# Editing a minibinder against Gemmata PsbP

The target is PsbP from Gemmata, possibly a single domain of the protein. Its binding site combines hydrophobic side chains from several strands and a helix with charged residues and exposed loop backbone.

Target sequence: MRTMFTVAALMVFVGTVGADDKKFESKEGKFSVKFPGDEKPKALTPKAGGLDLNITIVEKGKNGFAVIYSDMPADVIKGATPPKLLEGGEKGLVDIFKAKVNKSAETKFKANGKEFPAREIFAEKDSLNLRVTLVLVENRLYQVFVVSEAKDVVTGKEAEDFVKSFELAK

Starting binder, 71 residues: QVKLFIFYLAFGENEETPKNAEKLYEKKGEEITSEEWDELFRIVIELSRGGKKNITLEELEEIVEEVKKRL

Here is the predicted structure of the unmutated complex.
């Protein structure tokens, strides 16, 4: 016997349908995003290139969805234009992964009544496919990352919805 | 494969560690649970932040064995 009793003893107003958009908010990162799936995001802070990488990541099946932010030193910011800084971010990514860039395009990210320089990159290393949206907000470089063995995942709707859910806090 | 992504981010400046992680993944990846991978990541990131420049395959395997004993 396994009789499932649906106990309606407590009406849960919180968590009713329609309100189940799980928005992850990072106070220190000053961003929000909707991670796919039900897994709890994990925070990791490795160092790379002398910078702290502040990583928030969800692994869903064989796919990874992450937001990374790093604060660049003042001399780096003063030494380059925003497009050059984004090109440098792309080069850093390529160097770290030893990746091949398949597509790279300048774009703009709109938030809080402003436009920020951005770059969208598709890259690969062996069987690993990377989709990265770089957004430069003053001295902070955000990287909105999707990683998968399946190229269709990084170009698909779930990846698109994740990337589009990225927002800057006010 | 997502596991290797984290090693590249944490150790990409040192090519040897991501290559050793690739070997670990090929050799034992199916024997390592998600919880064990999480603990492995926590340990290797602490080592990296503490100044460790490279982690050998033998060291990675030793860490996995210690994680398995704990969990």
């Amino acid at each position: 016997m396994r009789t499932m009793f649906t106990v309606a003893a407590l009406m849960v107003f919180v968590g009713t349908v329609g309100a189940d958009d799980k928005k992850f908010e990072s106070k220190e990162g000053k961003f929000s995003v909707k991670f796919p799936g039900d897994e709890k995001p994990k925070a990791l802070t490795p160092k790379a290139g002398g910078l702290d990488l502040n990583i928030t990541i969800v692994e869903k099946g064989k796919n990874g969805f992450a937001v990374i932010y790093s604060d660049m030193p003042a001399d780096v910011i003063k030494g380059a234009t925003p497009p050059k800084l984004l090109e440098g971010g792309e080069k850093g990514l390529v160097d770290i992964f030893k990746a091949k860039v398949n597509k790279s395009a300048e774009t703009k990210f709109k938030a809080n009544g402003k436009e920020f320089p951005a770059r969208e990159i598709f890259a690969e290393k062996d069987s690993l496919n990377l989709r990265v949206t770089l957004v430069l907000v003053e001295n902070r470089l955000y990287q909105v990352f999707v990683v998968s063995e399946a190229k269709d995942v990084v170009t698909g709707k779930e990846a698109e919805d994740f990337v589009k859910s990225f927002e800057l806090a006010k | 494969q997502v596991k290797l992504f984290i090693f590249y981010l944490a150790f990409g400046e040192n090519e040897e560690t991501p290559k050793n992680a690739e070997k670990l993944y090929e050799k034992k990846g199916e024997e390592i649970t998600s919880e064990e991978w999480d603990e492995l990541f926590r340990i290797v990131i602490e080592l990296s932040r503490g100044g460790k420049k490279n982690i050998t395959l033998e060291e990675l395997e030793e860490i996995v064995e210690e994680v398995k004993k704990r969990l």

All structures and binding effects described here come from computation, and none has been measured. Each variant is built on the best design so far, called the baseline, and compared with it. Residues belong to the binder unless marked as the target's.

## Phenylalanine 41 to glutamate

Phe41, in helix 3, has no stable contact with the target. The variant's engagement with the target likely intensifies greatly. Glu41 forms a salt bridge with target Lys42, so the gain plausibly comes from giving that lysine an additional acidic partner. This variant becomes the baseline.

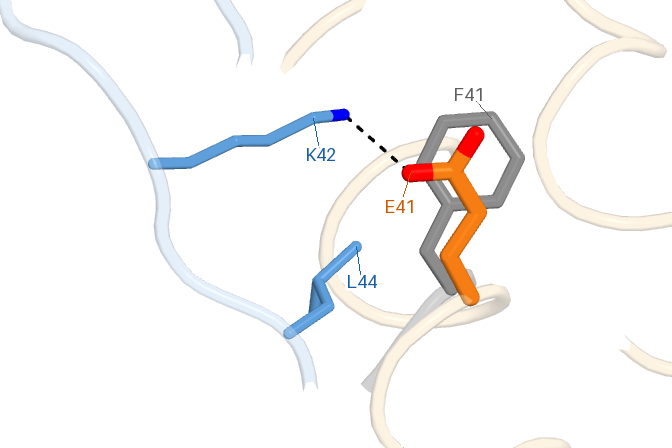
Phenylalanine 41 to glutamate beside target Lys42 and Leu44, with the old side chain gray, the new one orange and target residues blue. Only one of the repeated predictions is pictured each time, with dashes for its possible hydrogen bonds; the description keeps to bonds found in a majority of the models.

## Glutamate 41 to aspartate

Glu41 pairs with target Lys42, and aspartate offers the same charge on a shorter side chain. This binder is predicted to bind far more loosely. Asp41 still forms the salt bridge, so the contacts do not explain the size of the loss, though reach may matter. Glu41 stays.

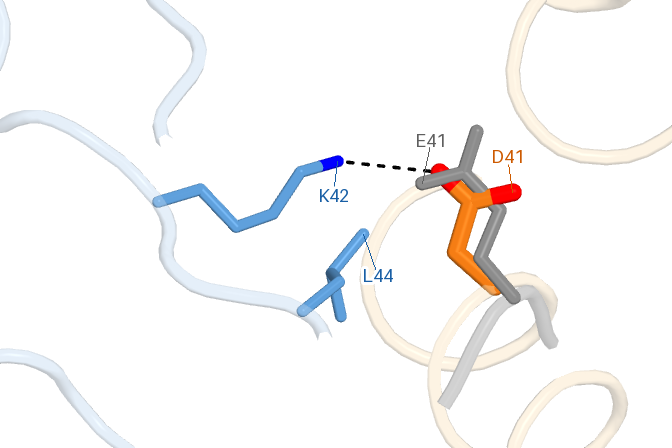
Glutamate 41 to aspartate, with target Lys42 and Leu44.

## Lysine 3 to isoleucine, isoleucine 6 to leucine, alanine 10 to tyrosine, arginine 42 to asparagine

In helix 1, Lys3 pairs with target Glu59, Ile6 lies against target Leu44 and Ile55, and Ala10 meets target Pro46. Arg42, in helix 3, also touches target Leu44. The model says these edits weaken the interface severely, and they are dropped. No reliable bound arrangement emerges. A lost salt bridge and crowding by tyrosine are possible causes.

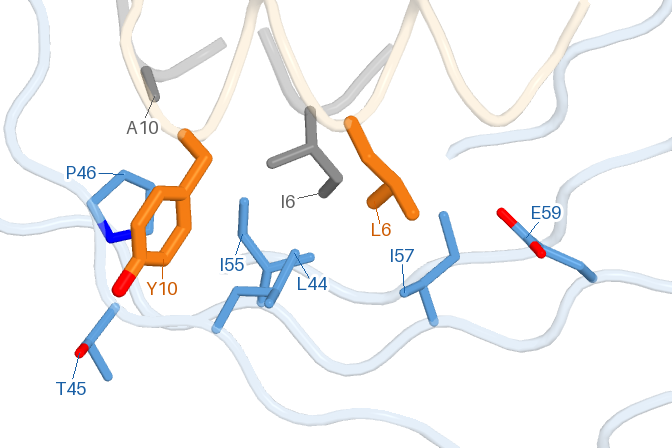
Isoleucine 6 to leucine and alanine 10 to tyrosine, near target Leu44, Pro46 and Ile55.

## Serine 48 to asparagine

Ser48, in helix 3, only grazes target Lys47. With asparagine, predicted engagement intensifies. Asn48 rests against target Pro46 and hydrogen bonds to the backbone of target Lys47, suggesting that the longer amide spans a gap serine cannot. The edit joins the baseline.

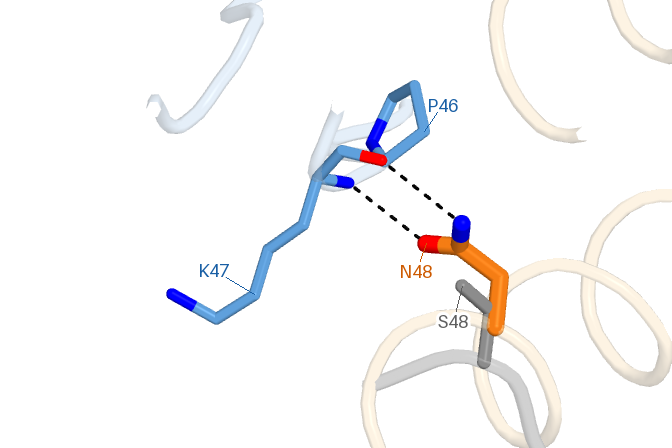
Serine 48 to asparagine, with target Pro46 and Lys47.

## Aspartate 38 to leucine, glutamate 41 to valine, asparagine 48 to threonine, arginine 49 to serine

Along helix 3, Asp38 and Glu41 pair with target Lys42, while Asn48 and Arg49 hydrogen bond to the target's loop backbone. Arg49 also pairs with target Asp52. Binding is expected to be much looser, so the baseline stands. The binder shifts, Leu38 and Val41 make only packing contacts, and Thr48 and Ser49 find no lasting partner. Losing these polar links together probably outweighs the new packing.

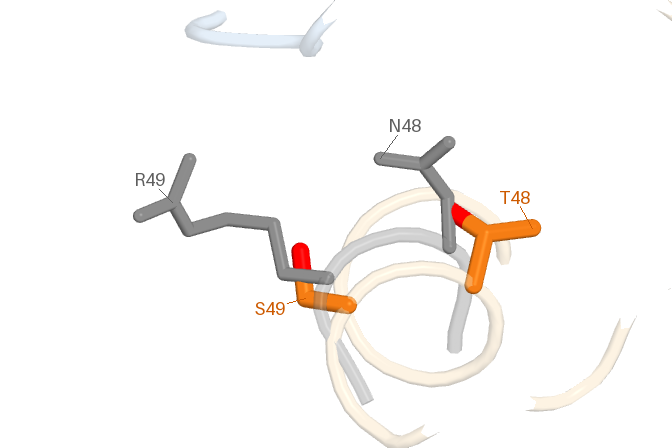
Arginine 49 to serine and asparagine 48 to threonine, with the old binder laid onto the new pose and no target residue close enough to draw.

## Tyrosine 8 to leucine, glycine 12 to isoleucine, asparagine 48 to leucine, arginine 49 to aspartate

Tyr8, in helix 1, leans on target Phe97, and loop residue Gly12 brushes target Asp95, Ile96 and Lys98. Asn48 and Arg49 hold the target's loop. The modelled interface is far weaker, and the edits are discarded. The binder cannot be placed with confidence, but leucine lacks asparagine's hydrogen-bonding amide, and Asp49 may repel target Asp52.

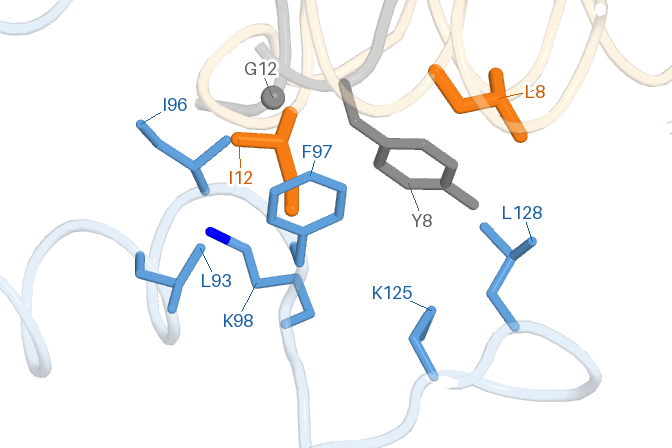
Glycine 12 to isoleucine and tyrosine 8 to leucine, laid onto the earlier pose near target Ile96, Phe97 and Lys98.

## Glutamine 1 to methionine

The N-terminal Gln1 hydrogen bonds through its backbone to target Glu149. Predicted engagement remains steady. Met1 only skims target Leu128 and Glu149, apparently adding little useful hydrophobic contact. The baseline keeps Gln1.

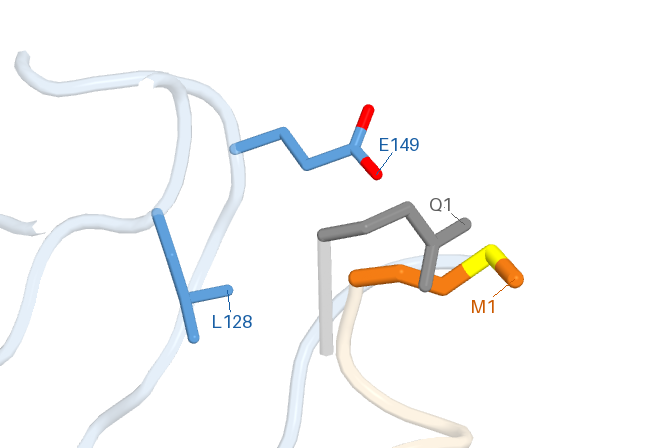
Glutamine 1 to methionine, with target Leu128 and Glu149.

## Leucine 9 to phenylalanine, glutamate 13 to arginine, glutamate 41 to aspartate, arginine 49 to lysine

Leu9, in helix 1, nestles among target Leu53, Ile55, Ile68 and Phe97, and loop residue Glu13 grazes target Lys98. Glu41 and Arg49 pair with target Lys42 and Asp52, respectively. The prediction is looser binding, and the baseline holds. Phe9 reaches further hydrophobic residues, Arg13 makes only glancing contacts, and Lys49 bonds to target Thr45 without the salt bridge. Asp41, unfavorable alone, may contribute to the loss, while the effect of Phe9 cannot be separated out.

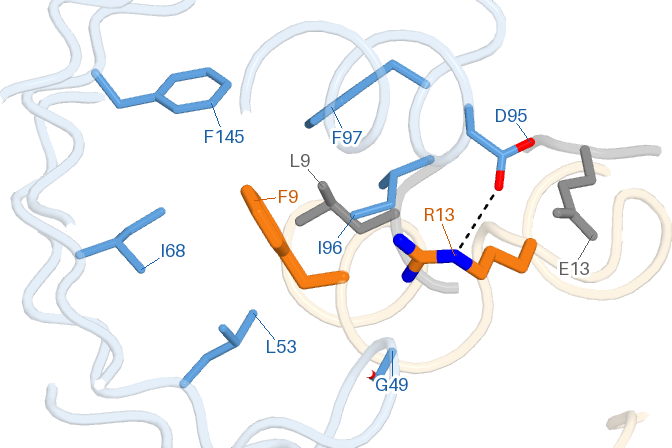
Leucine 9 to phenylalanine and glutamate 13 to arginine, near target Leu53, Ile68, Ile96 and Phe97.

## Glutamate 41 to methionine

Glu41 shares target Lys42 with Asp38, and methionine is similarly long but uncharged. The model says the edit greatly weakens the interface. Met41 makes no persistent contact, which suggests that this position needs charge as well as length. Glu41 is retained.

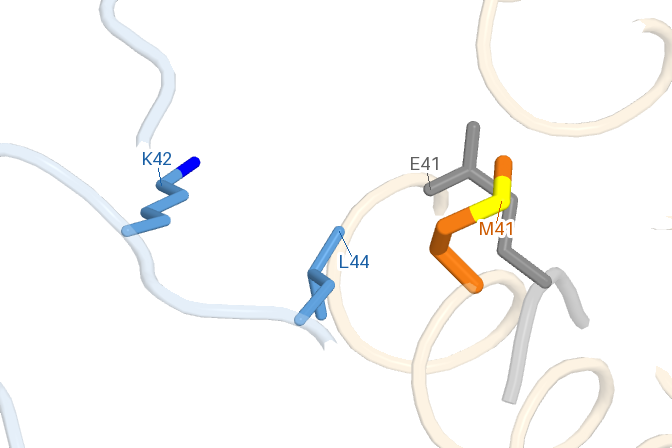
Glutamate 41 to methionine, with target Lys42 and Leu44.

## Glycine 50 to glutamine

Gly50, in helix 3, has no regular partner on the target. The variant's engagement is expected to stay about level. Gln50 finds no partner either, probably because it lies outside the interface. The edit is not kept.

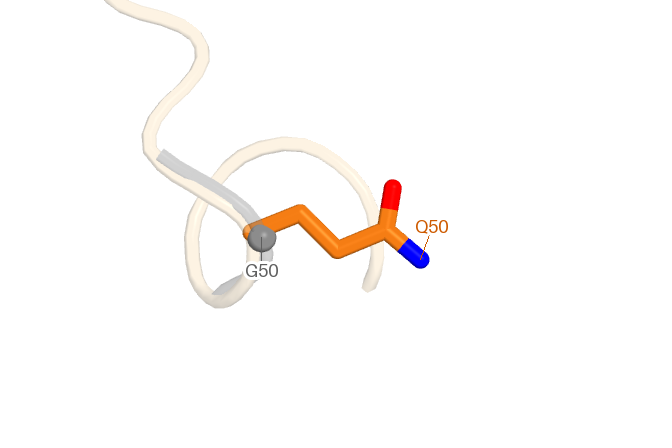
Glycine 50 to glutamine, with no target residue near enough to show.

## Isoleucine 6 to valine, glycine 12 to proline, glutamate 41 to glutamine, arginine 42 to lysine

Ile6 contacts target Leu44 and Ile55, and Glu41 pairs with target Lys42. Gly12 and Arg42 touch the target only lightly. This binder is computed to bind more loosely and is set aside. Pro12 gains contact with target Ala48 and Ile96, but Val6 loses target Ile55, and Gln41 replaces the salt bridge with a hydrogen bond. Either loss could contribute.

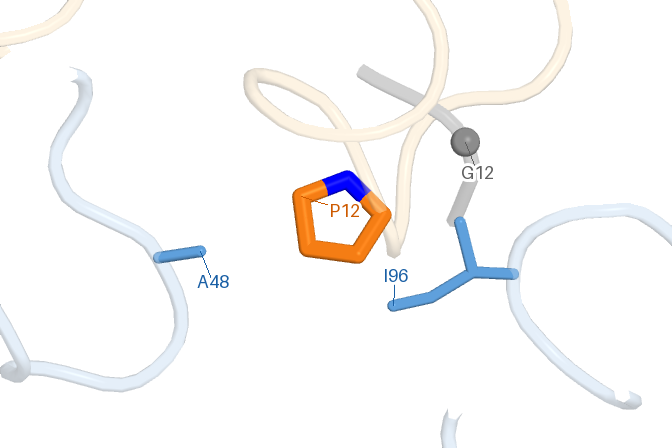
Glycine 12 to proline, with target Ala48 and Ile96.

## Glutamine 1 to phenylalanine

Gln1 contributes its backbone hydrogen bond to target Glu149. In the model, phenylalanine weakens the interface. Phe1 keeps that bond and adds contacts with target Phe97, Leu128 and Val147, so the contacts offer no clear explanation. The baseline is unchanged.

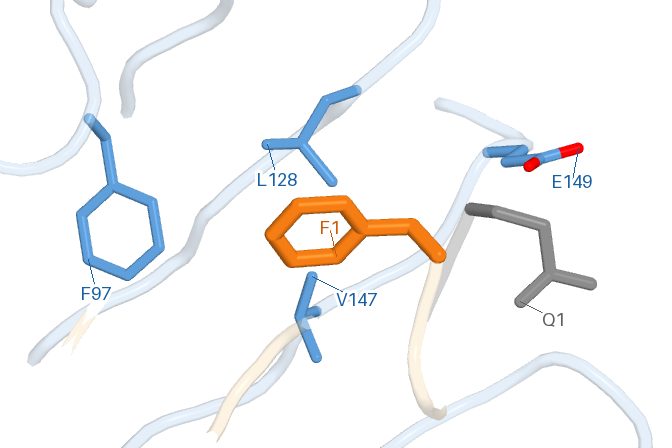
Glutamine 1 to phenylalanine, with target Phe97, Leu128, Val147 and Glu149.

## Glutamine 1 to methionine, valine 44 to isoleucine, isoleucine 45 to valine, lysine 69 to arginine

Gln1 bonds to target Glu149, and Ile45, in helix 3, sits against target Pro46. Neighboring Val44 and helix 4's Lys69 have no stable target contact. Predicted engagement intensifies, and all four edits enter the baseline. Met1 keeps the backbone bond, Val45 touches both target Leu44 and Pro46, and Arg42 regains target Leu44. Ile44 and Arg69 stay off the interface. Helix 3 may seat better, but no single edit can take the credit.

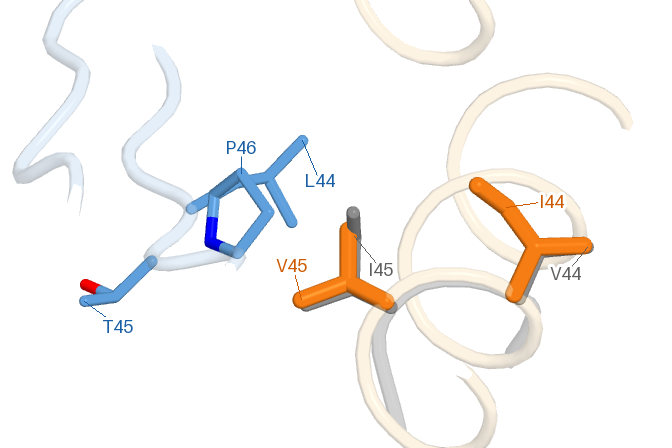
Isoleucine 45 to valine and valine 44 to isoleucine, near target Leu44, Thr45 and Pro46.

## Valine 2 to alanine, lysine 3 to aspartate, tyrosine 8 to glutamate, aspartate 38 to serine

Val2, in helix 1, fits among target Glu59, Lys62, Asn63, Gly64 and Val147, and Tyr8 meets target Phe97. Lys3 and Asp38 pair with target Glu59 and Lys42, respectively. Looser binding is predicted, and the edits are dropped. Ala2 makes less contact, Ser38 offers only a hydrogen bond, and both Asp3 and Glu41 sit near target Glu59. Charge repulsion plausibly compounds the lost salt bridges.

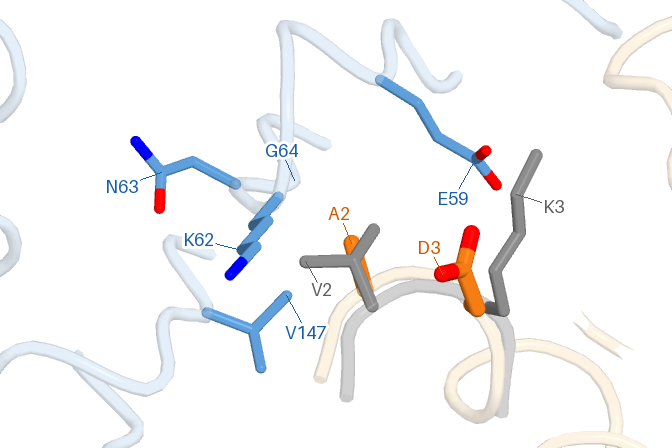
Valine 2 to alanine and lysine 3 to aspartate, near target Glu59, Lys62 and Asn63.

## Alanine 10 to tryptophan, arginine 42 to glutamate, valine 45 to serine, arginine 49 to asparagine

Ala10 skims target Pro46 and Lys47, Arg42 and Val45 cover target Leu44, and Arg49 links to target Thr45 and Asp52. The model says the interface weakens sharply, so the baseline stays. No dependable placement is found. Tryptophan may be too bulky here, and serine may give up useful hydrophobic contact.

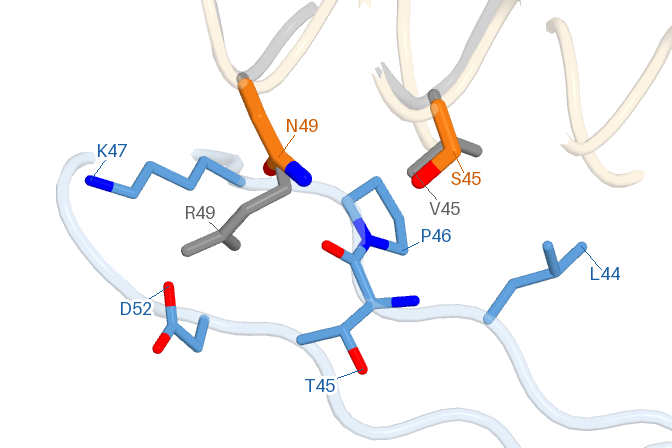
Arginine 49 to asparagine and valine 45 to serine, laid onto the earlier pose near target Leu44, Pro46 and Asp52.

## Arginine 49 to asparagine

Arg49 bonds to the backbone of target Thr45 and pairs with target Asp52, but lies near the positive target Lys47. Engagement likely remains steady in the model. Asn49 keeps the backbone bond and adds a hydrogen bond to target Lys47, so relief from repulsion may offset the lost salt bridge. This edit alone is therefore unlikely to explain the previous variant's result. Arg49 stays.

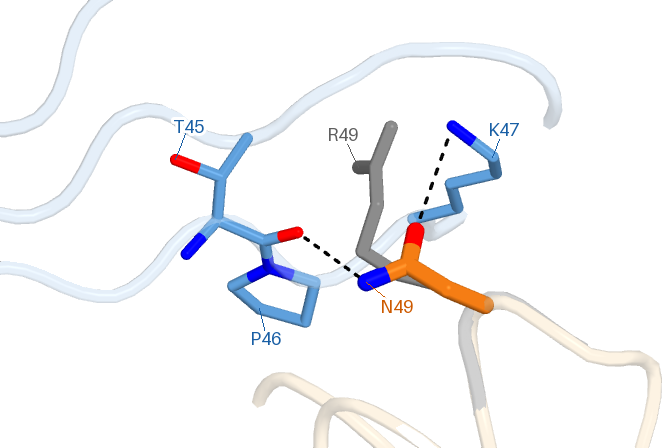
Arginine 49 to asparagine, with the old binder laid onto the new pose beside target Thr45, Pro46 and Lys47.

## Lysine 3 to asparagine, alanine 10 to lysine, glutamate 13 to histidine, arginine 42 to leucine

Lys3 pairs with target Glu59, Ala10 grazes target Pro46, Glu13's backbone bonds to target Lys98, and Arg42 touches target Leu44. This binder is predicted to bind far more loosely and is not kept. It shifts on the target, with Lys10 against target Pro46, His13 just brushing target Ile96, and Asn3 and Leu42 disengaged. The lost polar links and added bulk at position 10 may all play a part.

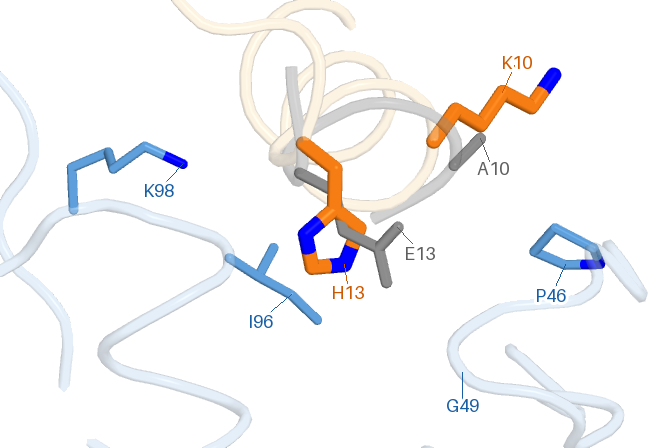
Alanine 10 to lysine and glutamate 13 to histidine, near target Pro46, Ile96 and Lys98.

## The resulting design

The best design carries phenylalanine 41 to glutamate, serine 48 to asparagine, and the jointly introduced Met1, Ile44, Val45 and Arg69. It is predicted to bind far better than the start, with a confidently modelled interface.

Final sequence: MVKLFIFYLAFGENEETPKNAEKLYEKKGEEITSEEWDELERIIVELNRGGKKNITLEELEEIVEEVKRRL

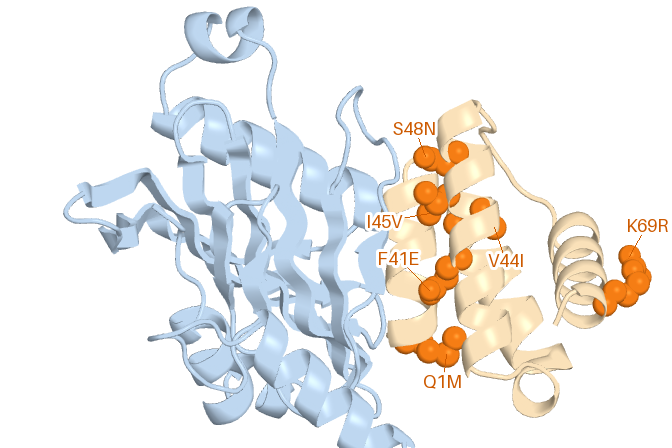
The final complex, with the target pale blue, the binder pale orange and side chains that differ from the start as orange spheres.

## What this target wants from a binder

The predictions favor a hydrophobic face on helix 1, where Val2, Phe5, Ile6, Tyr8 and Leu9 cover the target's strands and its Phe97, flanked by a positive Lys3 opposite target Glu59. On helix 3, they favor acidic Asp38 and Glu41 at target Lys42, a compact hydrophobic residue at 45, and hydrogen-bonding side chains at 48 and 49 for the target's loop backbone. Single edits give the clearest support to Glu41 and Asn48, while arginine and asparagine serve about equally at 49.

The predictions disfavor a shorter or uncharged side chain at 41 and phenylalanine at 1. Evidence from combined edits, which is less certain, also argues against bulk at 10, removing the positive charge at 3, and stripping helix 3 of its polar contacts.